# Reading the interface of a minibinder for an Asp23/Gls24 protein

The surface this binder covers is a largely nonpolar patch, formed by neighbouring helices and bordered by loops. It belongs to an Asp23/Gls24 family envelope stress response protein from Acetobacterium. The binder is a 79-residue minibinder with two helices.

Target sequence: MKTEMKNNQSPDINDEMIASIVSLAATGVNGVERISLRITDEIMDKLLLASSIKGVKIVRNPEGLIIWVYIITEPGVDIIKVSEAVQKKVKVAVESMTGFQVSMVNVRIEGSGI

Starting binder sequence: SEEERIATRKGFHKLYYDKATVKIAELKKSLEKIKALLEEDPDSEDLLELKKITKATIKNLKALKKWAAKNIKELEALQ

All structures and outcomes here come from a structure prediction model, so real binding may differ. Each variant is made from the running best, initially the starting binder, and is compared with it. Replacements are always in the binder.

## 1. L64D

Binder L64, on helix 2, rests against target S20 and I21. What happens when it becomes aspartate?

The variant is predicted to bind far more weakly, and the starting design stays. No reliable pose emerges, so the new contacts are unknown. The likely cost is twofold: nonpolar packing is lost, and a charge that prefers water is placed against the target's isoleucine.

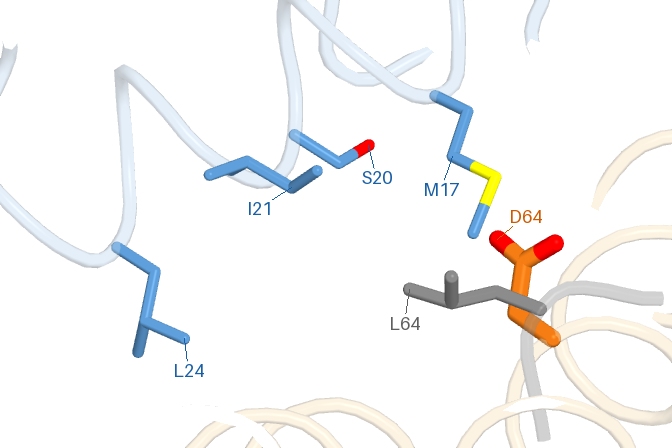
L64D beside target M17, S20, I21 and L24, with the old side chain in gray, the new one in orange and target residues in blue. Only one of the repeated predictions is pictured each time, with dashes for its possible hydrogen bonds; the text follows the consensus of the predictions, so the two can differ.

## 2. S30A and T57D

Neither S30 on binder helix 1 nor T57 on helix 2 has a steady contact with the target. How do alanine and aspartate fare in their places?

Together they give tighter predicted binding, and this variant becomes the running best. The pose shifts, yet neither new residue touches the target consistently, so the contacts do not explain the gain. Alanine generally favors a helix more than serine does, but the credit cannot be divided between the replacements.

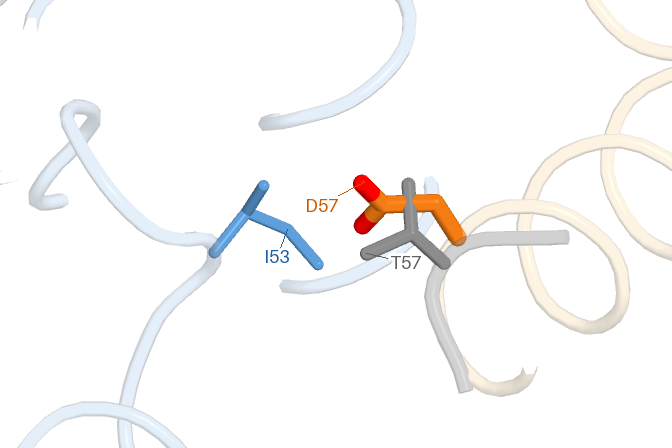
T57D shown with target I53.

## 3. K23A

Binder K23, on helix 1, lies against target L24. What follows from trimming this long, charged side chain to alanine?

Predicted binding becomes far tighter, and K23A joins S30A and T57D in the running best. A23 only grazes target L24 and S51, but the pose shifts again. Binder K33 and I34 now meet target L47, while binder K19 comes close to the like-charged target K89. Removing the lysine probably lets helix 1 settle against the target's loop, with enough benefit to outweigh any repulsion.

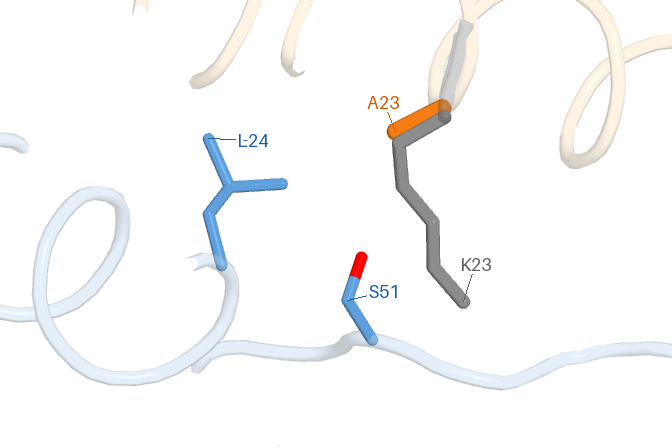
K23A near target L24 and S51, with the old binder laid onto the new pose.

## 4. R9Q

In the running best, R9 on helix 1 only brushes target S96, M97 and T98. Does a neutral glutamine change anything?

The variant is predicted to bind about as tightly and is not kept. Q9 retains a faint contact with target S96. The arginine's original hydrogen bond to that residue's backbone is already absent from the running best, so there was probably little to lose.

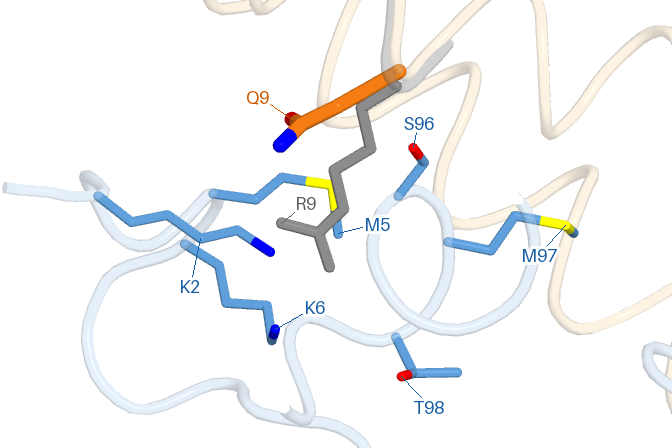
R9Q with target S96, M97 and T98, along with K2, M5 and K6.

## 5. F12Y and D57E

Binder F12, on helix 1, sits on target V92, A93, S96 and M97. Binder D57 now rests against target S52 and hydrogen bonds to it and to the backbone of I53. What if F12 becomes tyrosine and D57 becomes glutamate?

This pair is predicted to bind more weakly and is set aside. Y12 loses target M97, and E57 trades the loop contacts for a hydrogen bond to target S20. Binder D46 also leaves target I39, and binder I53 leaves target K54. The longer acid may fit the loop poorly, though this variant alone cannot assign the blame.

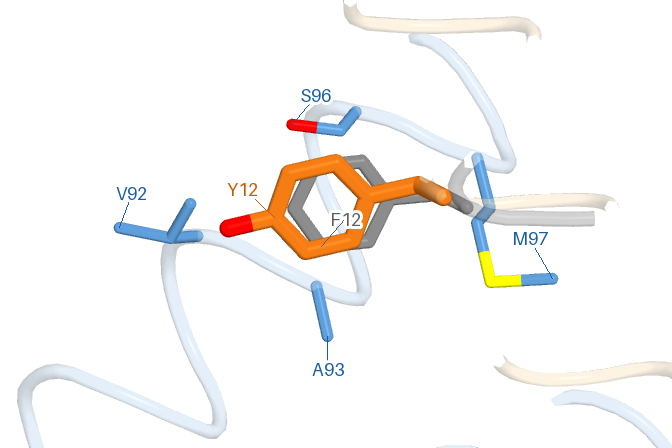
F12Y among target V92, A93, S96 and M97.

## 6. L61F and L64E

On binder helix 2, L61 touches target L24, and L64 touches target S20 and I21. How does this patch respond to phenylalanine at 61 and glutamate at 64?

Far weaker binding is predicted, so the running best stands. The binder has no dependable placement. As with L64D, an acid facing nonpolar surface is a plausible cause, although the bulkier ring at 61 could contribute.

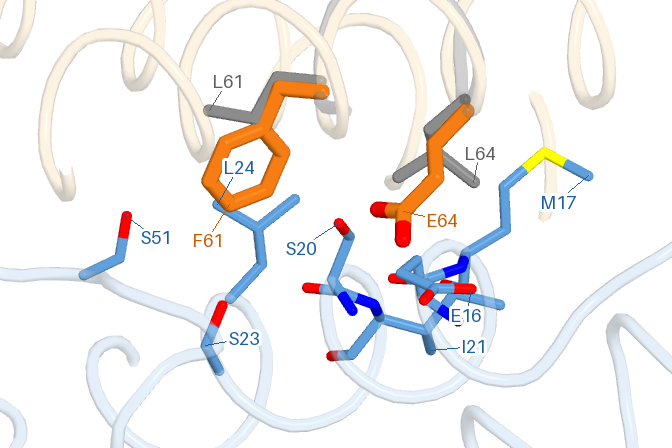
L61F and L64E laid onto the earlier design's pose, near target M17, S20, I21 and L24.

## 7. L37F and D57E

Binder L37, on helix 1, leans on target K46, while binder D57 hydrogen bonds to target S52 and I53. What comes of pairing phenylalanine at 37 with glutamate at 57?

The prediction is for weaker binding, and neither replacement is kept. F37 still meets target K46. E57 touches target S52, but its hydrogen bond again goes to target S20. Binder E49 gains target I39, whereas binder D46 and L50 lose target I43 and L49, respectively. Both variants with E57 lack the hydrogen bonds from this position to the loop, which suggests a shared cause.

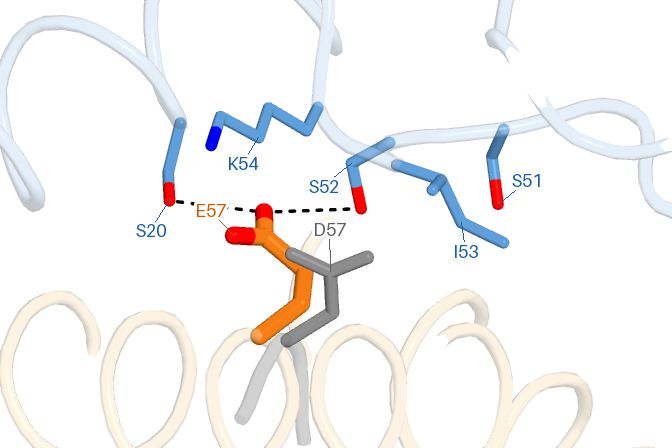
D57E with target S20 and the loop from S51 to K54.

## 8. R9G and Y16L

On binder helix 1, R9 lightly touches target S96 to T98, and Y16 nestles among target I21, L24, A25, A93 and M97. What do glycine at 9 and leucine at 16 do?

The variant is predicted to bind far more weakly and is dropped. Its pose is too uncertain to give contacts. Leucine probably cannot span the target's two helices as the tyrosine ring does, and glycine may loosen the binder's helix. Either or both could be responsible.

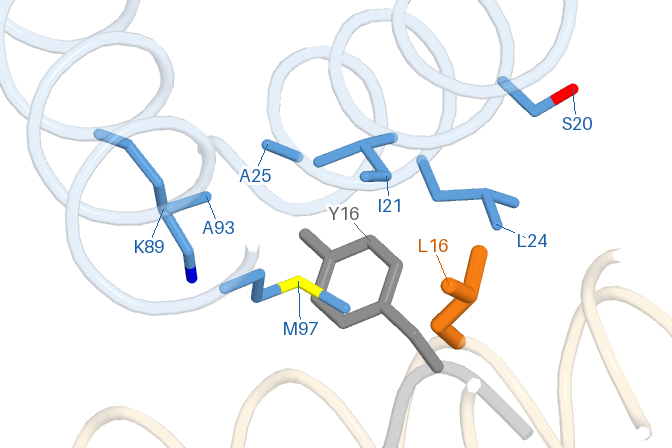
Y16L with target I21, L24, A25, A93 and M97.

## 9. L37A

Binder L37 contacts target K46. What happens when only alanine's methyl group remains?

Predicted binding is essentially unchanged, and the running best keeps its leucine. A37 has no lasting contact with the target. Packing against a flexible lysine at the rim of the interface seems to be worth little.

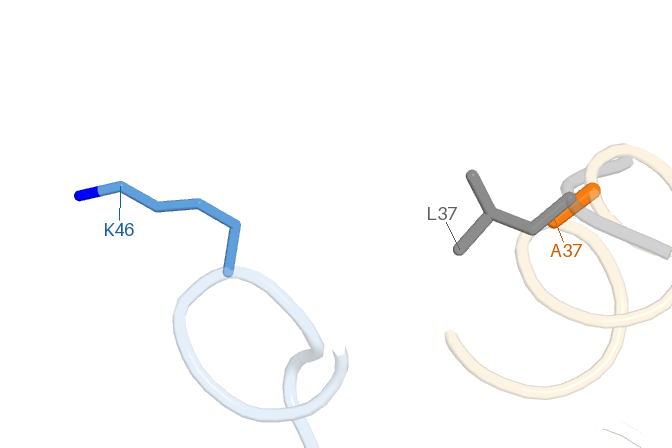
L37A beside target K46.

## 10. I34S

Binder I34, on helix 1, has rested on target L47 since K23A. How does a small, polar serine compare?

The two designs are predicted to bind about equally, so I34 stays. S34 only skims target L47, and binder L50 loses target M44. Other binder residues, K33 and L50, also cover target L47, which may make the isoleucine dispensable.

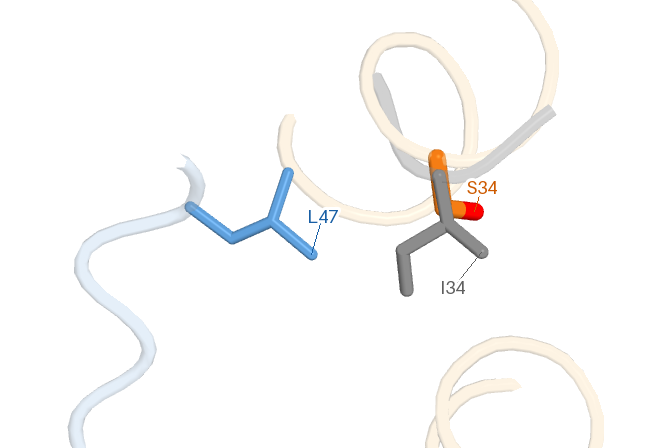
I34S beside target L47.

## 11. I53W and D57T

On helix 2, binder I53 lies along target K54, and binder D57 hydrogen bonds to the target's S52 and I53. What if position 53 becomes tryptophan and 57 returns to threonine?

Binding is predicted to be far weaker, and the variant is discarded. W53 keeps target K54 and reaches target L37, but T57 makes no steady contact. Binder K33 and D46 lose target L47 and I39, respectively. The missing hydrogen bonds are a likely cause, though the tryptophan's own effect is not isolated.

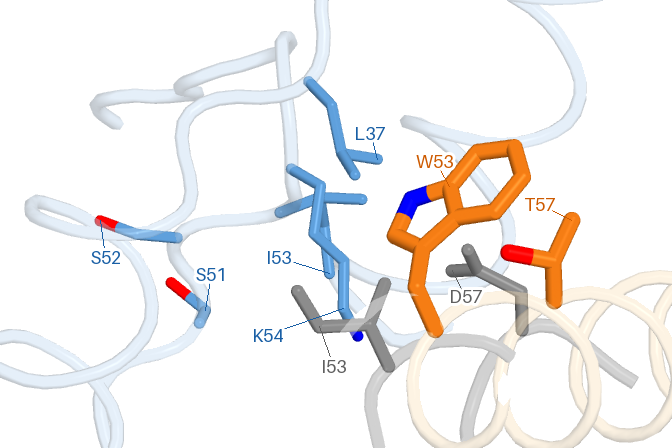
I53W and D57T with target L37 and S51 to K54.

## 12. K35E and D57T

Binder K35, on helix 1, has no regular partner on the target, while binder D57 engages target S52 and I53. What results from reversing the charge at 35 and placing threonine at 57?

This variant, too, is predicted to bind far more weakly and is not kept. Neither new residue holds a target contact, and binder K33 and D46 lose the same partners as before. Large losses with different companion replacements point to D57T.

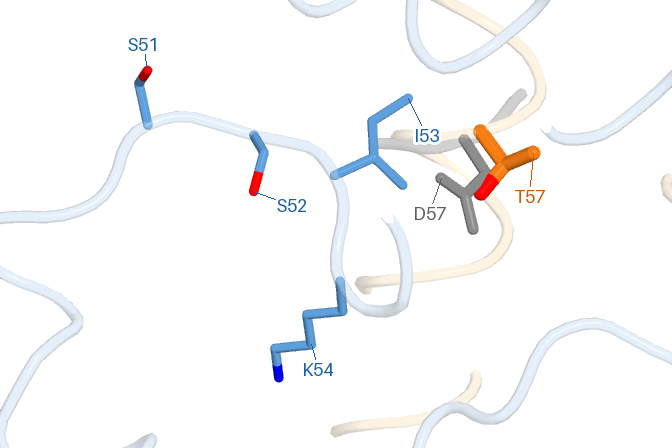
D57T with target S51, S52, I53 and K54.

## 13. D57N

Binder D57 hydrogen bonds to target S52 and the backbone of I53. How does asparagine, similar in shape but uncharged, perform there?

Much weaker binding is predicted, and aspartate stays. N57 still touches target S52 but no longer hydrogen bonds to it, bonding to the backbones of target S51 and I53. Binder W67 gains a hydrogen bond to the backbone of target D12, while binder D46 and L50 lose target I39 and M44, respectively.

This replacement isolates position 57. Taken with the glutamate and threonine variants, it suggests that the loop prefers both aspartate's short reach and its charged carboxylate, a strong hydrogen bond acceptor.

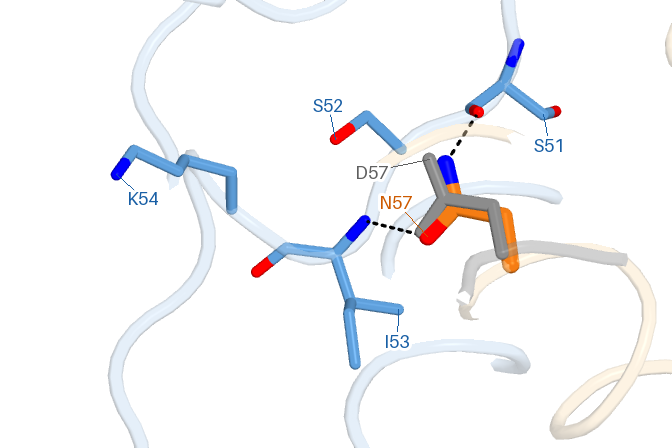
D57N beside the target loop from S51 to K54.

## 14. F12Y

Binder F12 covers target V92, A93, S96 and M97. What does tyrosine do here on its own?

The variant is predicted to bind about as tightly as the running best, which keeps F12. Y12 loses target M97 but holds the rest, and binder K33 gains a hydrogen bond to the backbone of target K46. The added hydroxyl appears tolerated, making D57E the likelier cause of the loss in variant 5.

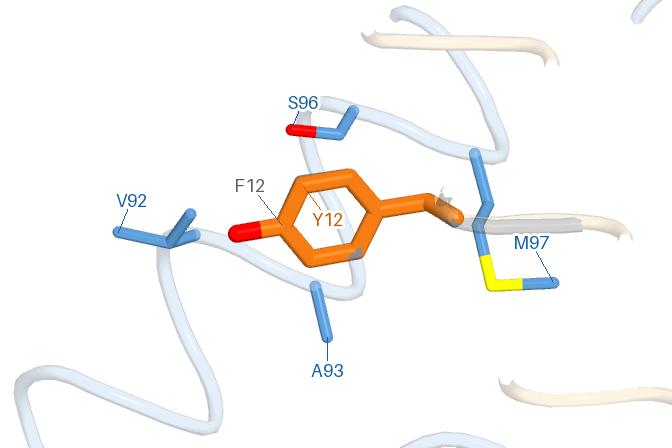
F12Y with target V92, A93, S96 and M97.

## 15. A36E and D46E

Binder A36, on helix 1, makes no steady contact, and D46, on helix 2, touches target I39 and I43. What if both become glutamate?

Predicted binding hardly moves, and the pair is not carried forward. E36 finds no partner. E46 keeps both isoleucines, adds target T40 and hydrogen bonds to its side chain and backbone. Such bonds may simply replace bonds to water, giving little net gain.

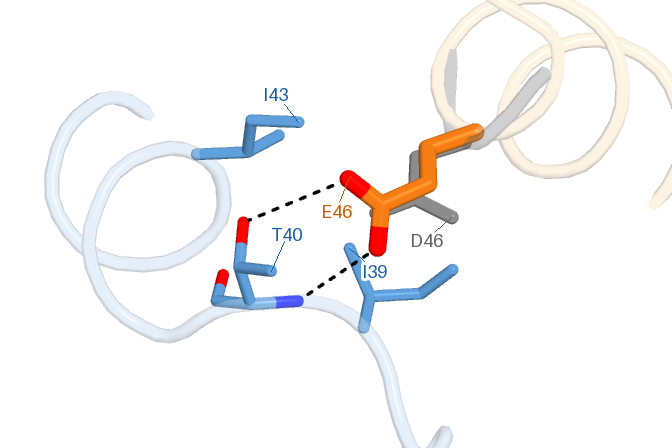
D46E with target I39, T40 and I43.

## 16. R5Q

Binder R5, early in helix 1, has no consistent target contact. Does exchanging it for glutamine matter?

No real change in binding is predicted, so R5 remains. Q5 also lacks a steady partner, suggesting that the charge here contributes little to the interface.

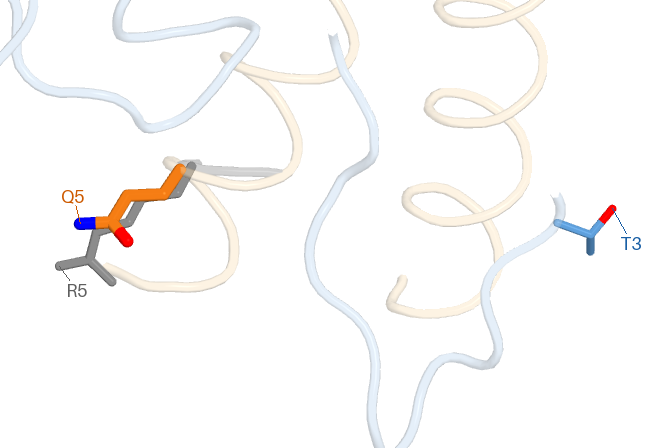
R5Q shown with target T3.

## 17. L78M

Binder L78, near the tip of helix 2, makes no steady target contact. What does the more flexible methionine bring?

The variant is predicted to bind much as before and is not adopted. M78 does not engage the target either, probably because it lies outside the binding face.

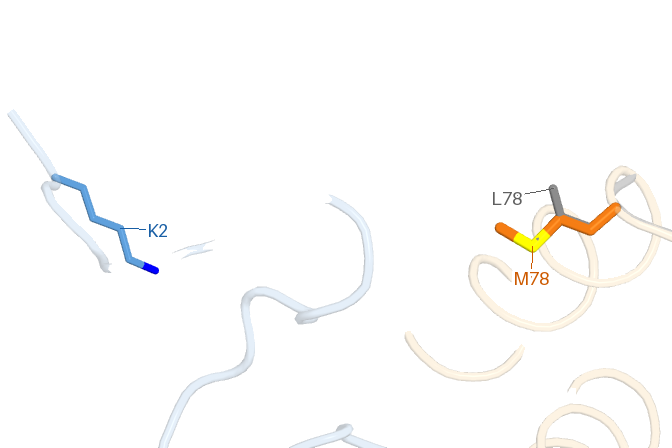
L78M shown with target K2.

## 18. L61V

Binder L61 rests on target L24. How does the shorter, branched valine fare?

Predicted binding stays about level, and L61 is retained. V61 loses target L24 and just brushes S20. Binder L50 loses target L49, while binder K19 is no longer close to target K89. These changes may offset each other, or each may matter little.

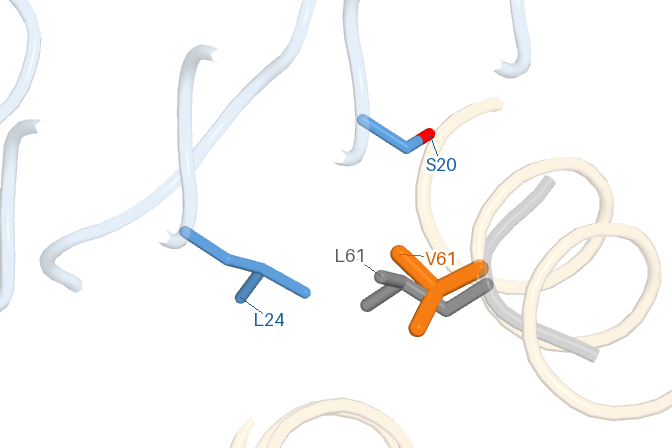
L61V near target S20 and L24.

## The resulting design

The overall best is variant 3, carrying K23A, S30A and T57D. It is predicted to bind far more tightly than the starting design, and its interface is modelled with confidence.

Its sequence: SEEERIATRKGFHKLYYDKATVAIAELKKALEKIKALLEEDPDSEDLLELKKITKADIKNLKALKKWAAKNIKELEALQ

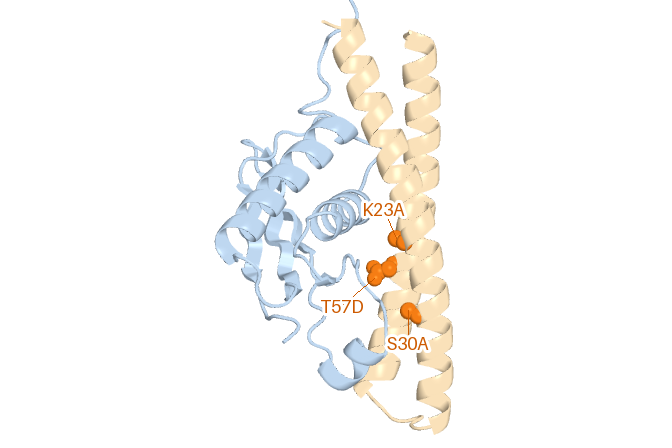
The whole final complex, with the target in pale blue, the binder in pale orange and the side chains that differ from the start as orange spheres.

## What this target wants from a binder

The predictions favor nonpolar and aromatic side chains over the target's helices. Binder L64 covers target S20 and I21, and binder Y16 bridges target I21, L24 and A25 to A93 and M97. Position 12 accepts phenylalanine or tyrosine. Binder H13, L50 and W67 also sit in the interface, but no variant tests them.

At the target's S52 and I53 loop, the predictions specifically favor aspartate at binder position 57. They also strongly prefer alanine to lysine at 23, apparently because it lets the binder settle. Binder A30 ends up against target L49, though its own contribution is never isolated.

The choices to avoid, by these predictions, are an acid at 64, lysine at 23 and asparagine at 57. Glutamate or threonine at 57 and the combination of R9G with Y16L are also disfavored, on the evidence of paired replacements. Smaller side chains at 34, 37 and 61 are tolerated, and the variant with extra hydrogen bonds at 46 brings no predicted gain.